Student: The target is a bacterial enamine/imine deaminase: MIERIETGERSSKIVKHNGVVYLTGQVAEGDTIQEQVQTCLDKIDALLIQAGSSREQMLRVTVWLADMDDFAGLNEVWNAWVPTGHAPARACVNAKLARDVLKVEFMVDAAYE

The starting binder is a nanobody: EVQLVESGGGLVQAGGSLRLFCAASGFVSDKYLDAWLRQAPGKRREWVATIVDVEDITYADSVKDRFTISRDNAKNTVSLQMNSLKPEDTAIYFCARLNLRPRKDKNEEKDYWGQGTQVTVSS

Folding the sequences together gives this model.
Amino acid sequence: MIERIETGERSSKIVKHNGVVYLTGQVAEGDTIQEQVQTCLDKIDALLIQAGSSREQMLRVTVWLADMDDFAGLNEVWNAWVPTGHAPARACVNAKLARDVLKVEFMVDAAYE
Amino acid sequence: EVQLVESGGGLVQAGGSLRLFCAASGFVSDKYLDAWLRQAPGKRREWVATIVDVEDITYADSVKDRFTISRDNAKNTVSLQMNSLKPEDTAIYFCARLNLRPRKDKNEEKDYWGQGTQVTVSS
Repeated sequence: MIERIETGERSSKIVKHNGVVYLTGQVAEGDTIQEQVQTCLDKIDALLIQAGSSREQMLRVTVWLADMDDFAGLNEVWNAWVPTGHAPARACVNAKLARDVLKVEFMVDAAYE
Repeated sequence: EVQLVESGGGLVQAGGSLRLFCAASGFVSDKYLDAWLRQAPGKRREWVATIVDVEDITYADSVKDRFTISRDNAKNTVSLQMNSLKPEDTAIYFCARLNLRPRKDKNEEKDYWGQGTQVTVSS
């Protein structure tokens, strides 16, 4: 059975099926890469607890950067946030994002029970 | 040592009200998320409400308009006002706090959970 939480016209914030949580892509405003990353991670924390999941249960994380020069700034915040011994399978690649102000977008899949 | 302690649970008739409190001690953080969750007998724990700050509050659809989460920073407490209670609200209610800014140089934990308080709503 598929559970959908906070379903809008084009997307659901959370989709749960067969032990896996899929979070909608997370973007945020902020003047720096660190601000945007931190705000995205805060939103991910809120969605994970809402979904009955946690940082330690993340499976796959896809990160899109508008500018790969921001890779170090992304990792500064990410490395502080990720629980020791429970890093997800992460990919980080360059992509043109939906709006010019956006520096980063996260897509998170996690386990739940 | 950080501890979360729930209180305010009890037995109430349907249509009644209860207010739960979650007292946090020993916790100091630049930013945190507080949540209430509940677990009915034989069911999975389900999310009820989340507060990050005064402008960032969300509720599960099943409790929207009946429950109100709030935070008192001076007392370091989070409360859940539950109105118009129904028998299906019967559950153990847990508070949780996520440290959104854990410091690795201080070995801070990322999340904390209370032990729960029982709420029973009779017909």

Where do they meet?

Tutor: At a mostly helical patch. Numbering sequentially along each chain, without an antibody scheme, binder L33 in CDR1 rests on target A46 and I49. In CDR3, L98 lies against target D45, L100 against D42 and D45, and R101 forms a salt bridge with D42. The structures and binding effects here are all computed predictions, with nothing measured.

Student: Each round challenges the incumbent, the best design so far. Is K104R better, worse or tied?

Tutor: Predicted worse. The lysine hydrogen-bonds to the backbone of target N79. Arginine keeps the charge, but the variant has no reliable pose, leaving the cause unclear.

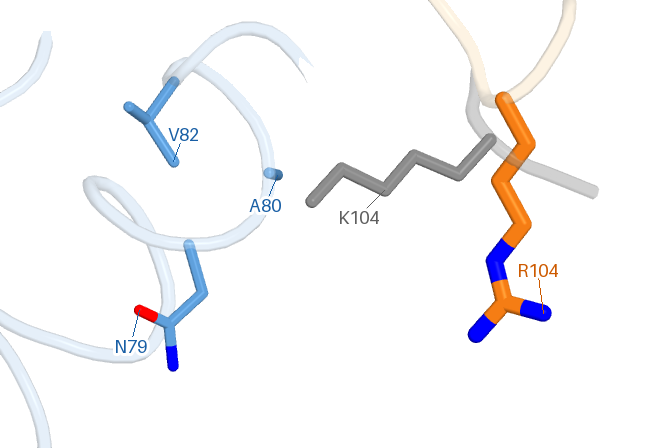
K104R near target N79, A80 and V82, with the old side chain gray, the new orange and target residues blue. The close-ups each come from a single predicted structure, whose polar contacts are dashed; the discussion ignores those that don't recur across predictions.

Student: Is L98R with E109N an improvement?

Tutor: Yes, a predicted improvement, and the new incumbent. Where leucine only rested against target D45, arginine adds a salt bridge and hydrogen-bonds to the D45 and S53 backbones, despite nearing positive R55. Binder E109 had no steady partner; asparagine hydrogen-bonds to target R55 and the A80 and V82 backbones, and touches P83. The pose shifts, and neither substitution can take sole credit.

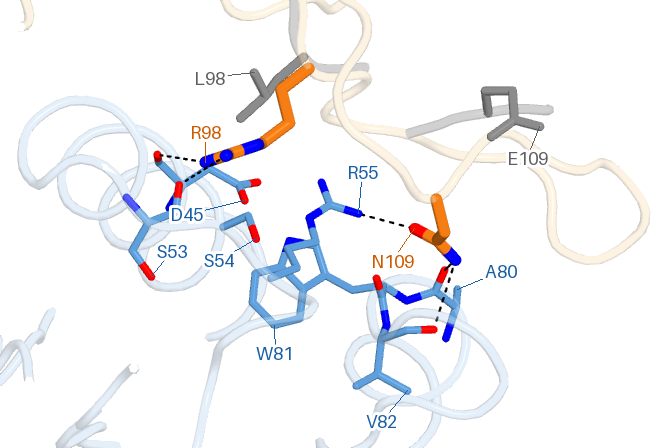
L98R and E109N with target D45, S53, R55, A80 and V82.

Student: Does N109E with K110S hold on more tightly?

Tutor: Seemingly not; its predicted grip loosens. Binder S110 hydrogen-bonds to target E56, which lysine only grazed, but E109 loses the asparagine's whole network, probably the greater cost.

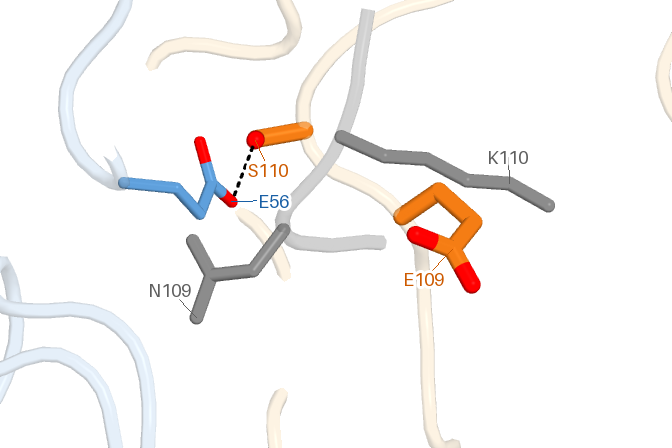
N109E and K110S near target E56, with the old binder laid onto the new pose.

Student: How would you tag L33E?

Tutor: Far worse, by prediction. Leucine covers target D45, A46 and I49, while the variant finds no dependable pose. A negative charge probably suits neither the nonpolar side chains nor the aspartate.

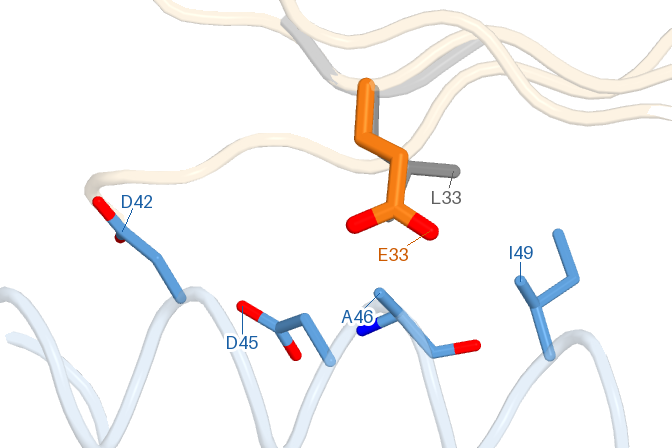
L33E laid onto the earlier pose, beside target D42, D45, A46 and I49.

Student: Does L100Y improve on the incumbent?

Tutor: No, it's a large predicted step backward. Leucine fits against target D42 and D45. The ring may be too bulky there, though no trustworthy pose confirms that.

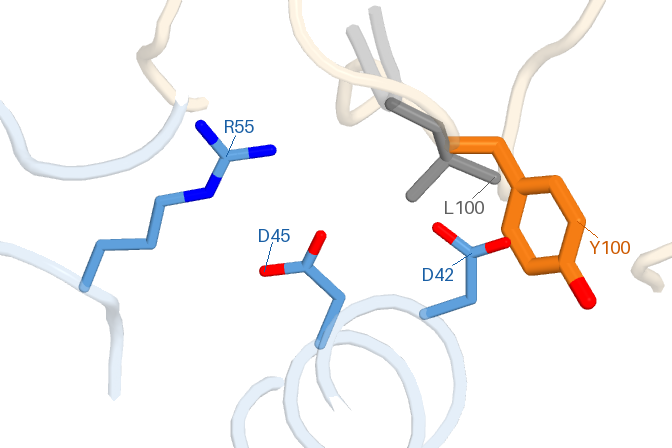
L100Y with target D42, D45 and R55.

Student: Do R98Y and P102G tighten the hold?

Tutor: Seemingly not; the modelled grip weakens. Tyrosine leans on target I49, giving up arginine's salt bridge and hydrogen bonds, and the pose moves. Binder P102 only brushed the target, as does glycine, which may make the loop floppier.

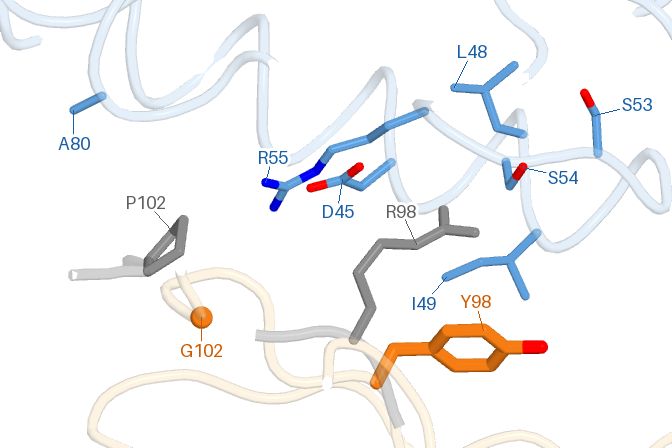
R98Y and P102G with target D45, I49, S53, R55 and A80.

Student: Better, worse or tied for L33K with R98I?

Tutor: Predicted far worse. The pair removes both the leucine on target I49 and the arginine paired with D45. No convincing pose emerges, and the blame cannot be divided.

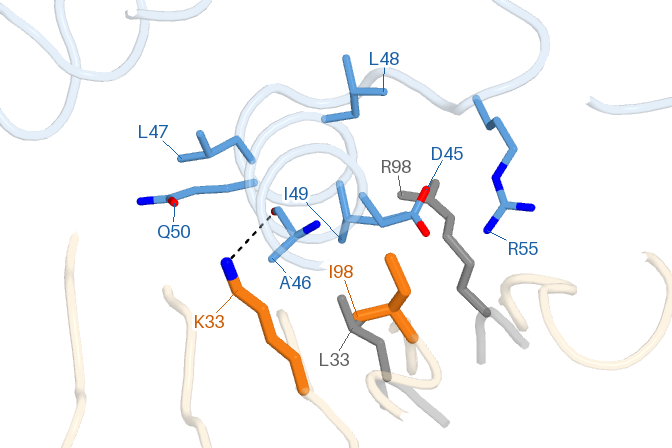
L33K and R98I with target D45, A46, I49 and R55.

Student: Is L100R with K110R an advance?

Tutor: No, a large computed setback. Binder R100 trades leucine's packing for a salt bridge with target D42 and a backbone hydrogen bond to Q38. Binder R110 pairs with target E56, which lysine hardly reached. These gains don't explain the result; perhaps exposed charge pairs cannot replace leucine's fit.

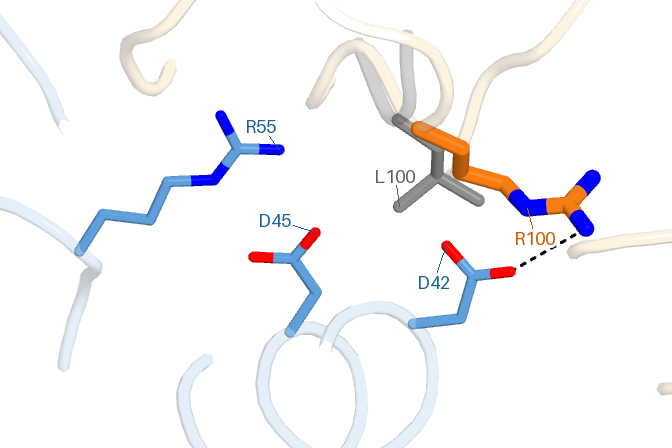
L100R with target D42, D45 and R55.

Student: Does R98S grip more tightly?

Tutor: Seemingly not; its predicted grip loosens greatly. Serine only skims target I49 and appears too short to replace arginine's bonds to D45 and S53. Binder L33 also loses touch with target D45.

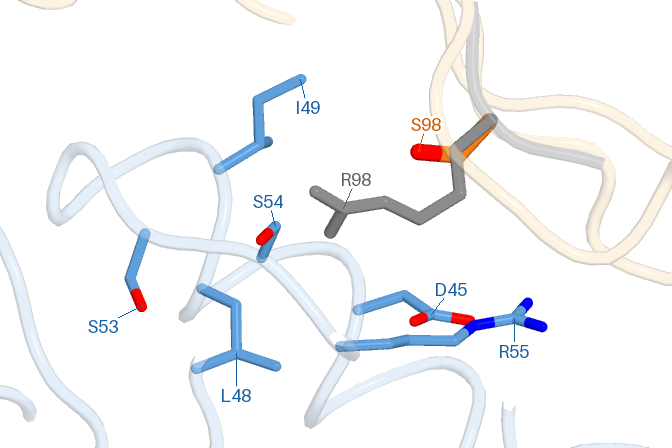
R98S with target D45, I49, S53 and R55.

Student: What tag does A35I get?

Tutor: Far worse, as modelled. Both side chains touch target I49, but binder R98, N99 and N109 lose hydrogen bonds to target D45, R55 and V82, respectively. Despite gains elsewhere, the extra bulk may unsettle CDR3.

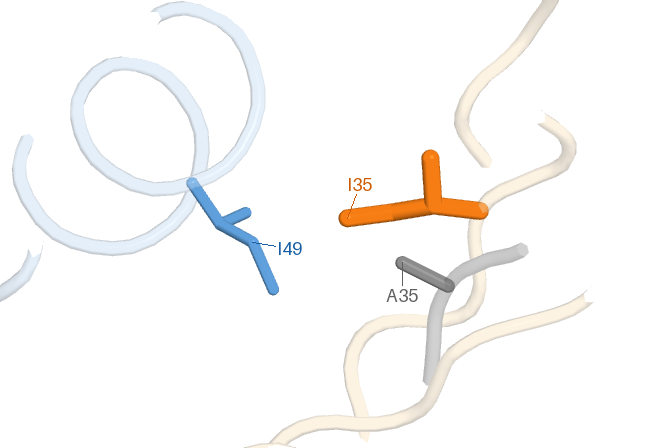
A35I beside target I49.

Student: Is A35V with L100P an improvement?

Tutor: No, a big predicted step backward, with no reliable pose. Valine may crowd target I49, where alanine fits. Proline removes the leucine lying on target D42 and D45 and constrains the backbone. Either could be responsible.

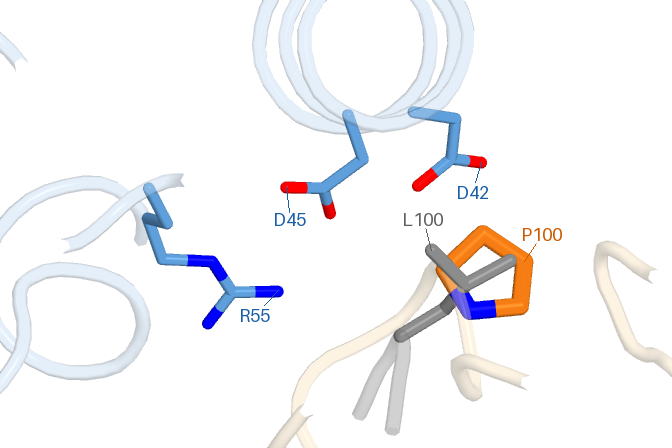
L100P with target D42, D45 and R55.

Student: Does L100I hold more firmly?

Tutor: Seemingly not; the computed hold is much weaker, and the pose uncertain. Isoleucine matches leucine's size but branches nearer the backbone, suggesting that shape matters against target D42 and D45.

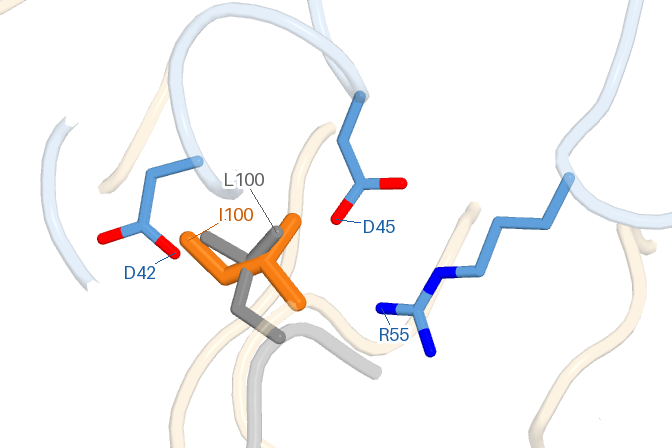
L100I with target D42, D45 and R55.

Student: How does L100V with K110T rate?

Tutor: Predicted far worse, again without a credible pose. Binder K110 scarcely met target E56, so losing leucine's fit on D42 and D45 is the likelier cause, though this round doesn't isolate it.

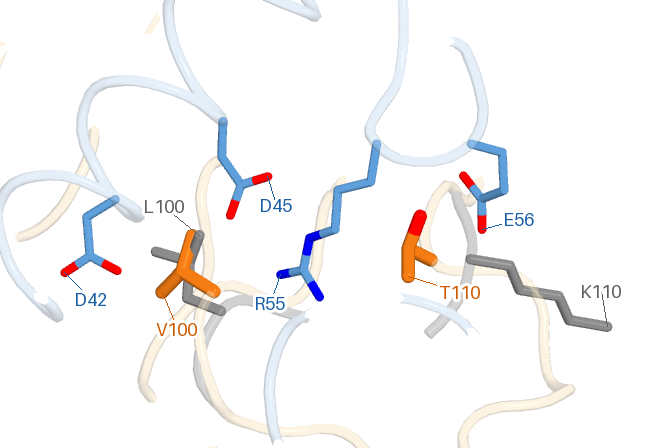
L100V and K110T with target D42, D45, R55 and E56.

Student: Does V52I improve binding?

Tutor: Yes, by prediction, and it becomes the incumbent. In CDR2, valine had no steady target contact, while the longer isoleucine just reaches target D42 and A46. It may fill a small gap, but such light contact explains little.

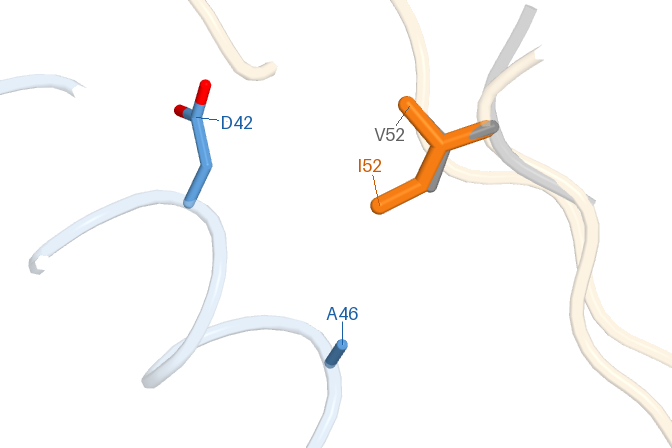
V52I with target D42 and A46.

Student: Does R98Y with N109E hold on more tightly?

Tutor: Seemingly not; the predicted grip is far looser. Tyrosine keeps contact with target I49 but loses the bonds to D45 and S53. Glutamate gives up asparagine's current contacts, with target P83 and the W81 backbone. The pose shifts too.

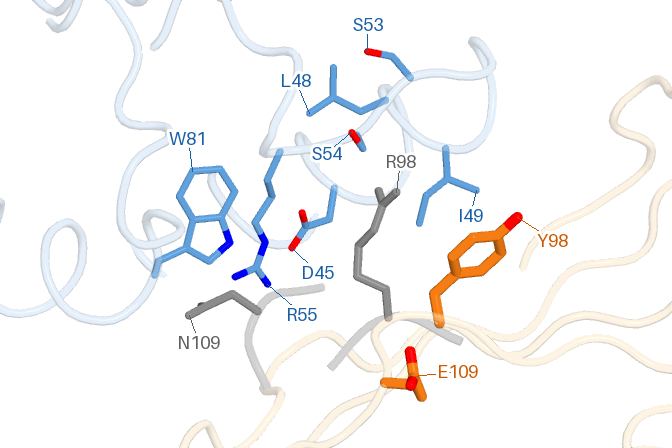
R98Y and N109E with target D45, I49, S53 and W81.

Student: And R98Y alone: better, worse or tied?

Tutor: Predicted worse. The same arginine bonds vanish, and binder A35 and L37 leave target I49 as the pose moves. The drop is milder than with N109E included, suggesting that the asparagine matters in its own right.

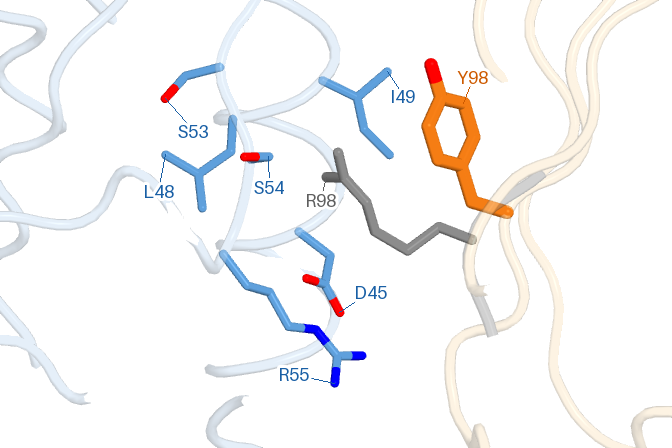
R98Y with target D45, I49, S53 and R55.

Student: Is D111L an improvement?

Tutor: Yes, a large predicted one, giving a new incumbent. Aspartate only grazed target S54, whereas leucine settles against I49. It probably extends the nonpolar cover there, and removing a charge may lower the cost of shedding water.

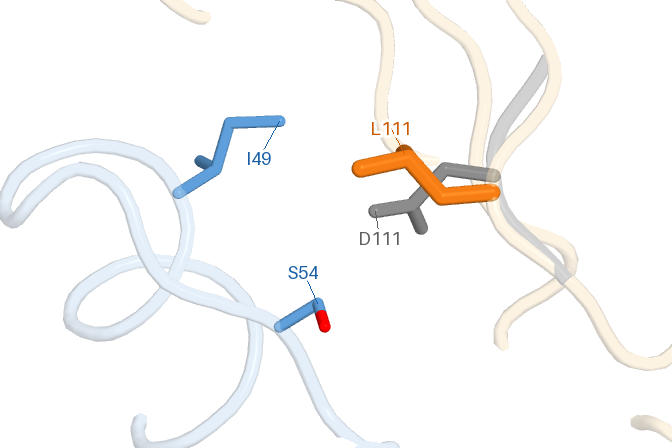
D111L with target I49 and S54.

Student: Do R103V and N109I strengthen the grip?

Tutor: Seemingly not; it is expected to loosen. Binder R103 only brushed target A80, and valine has no steady contact. Isoleucine's side chain cannot make asparagine's hydrogen bonds to target R55 and the W81 backbone, plausibly the main loss, though the substitutions come together.

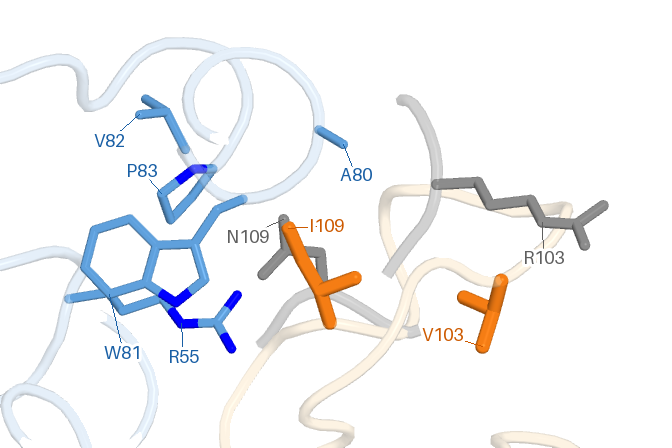
R103V and N109I with target R55, A80, W81 and P83.

Student: Which design is best overall?

Tutor: The one carrying V52I, L98R, E109N and D111L, predicted to bind far better than the start, with a confidently modelled interface: EVQLVESGGGLVQAGGSLRLFCAASGFVSDKYLDAWLRQAPGKRREWVATIIDVEDITYADSVKDRFTISRDNAKNTVSLQMNSLKPEDTAIYFCARRNLRPRKDKNENKLYWGQGTQVTVSS

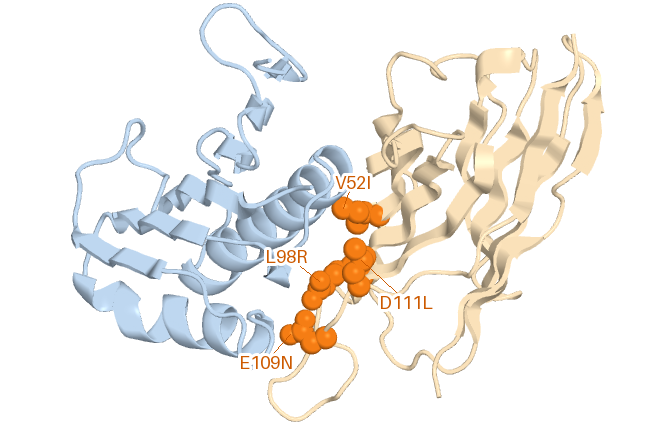
The final complex, with the target pale blue, the binder pale orange and side chains that differ from the start as orange spheres.

Student: What does this target want from a binder?

Tutor: The predictions favor nonpolar cover around target I49, supplied by binder L33, L37, L111 and a small A35, with I52 near target A46. They favor leucine specifically at binder position 100, against target D42 and D45, while neighboring binder R101 pairs with D42.

They also favor arginine at binder position 98 and asparagine at 109. The arginine's salt bridge is to target D45 in earlier models and E56 in the final one, so its exact partner is uncertain. The asparagine hydrogen-bonds to target R55 and the backbone around W81.

On the binder, they argue against charge at 33, bulk at 35, replacing L100 even with its isomer, and giving up the polar bonds at 98 or 109.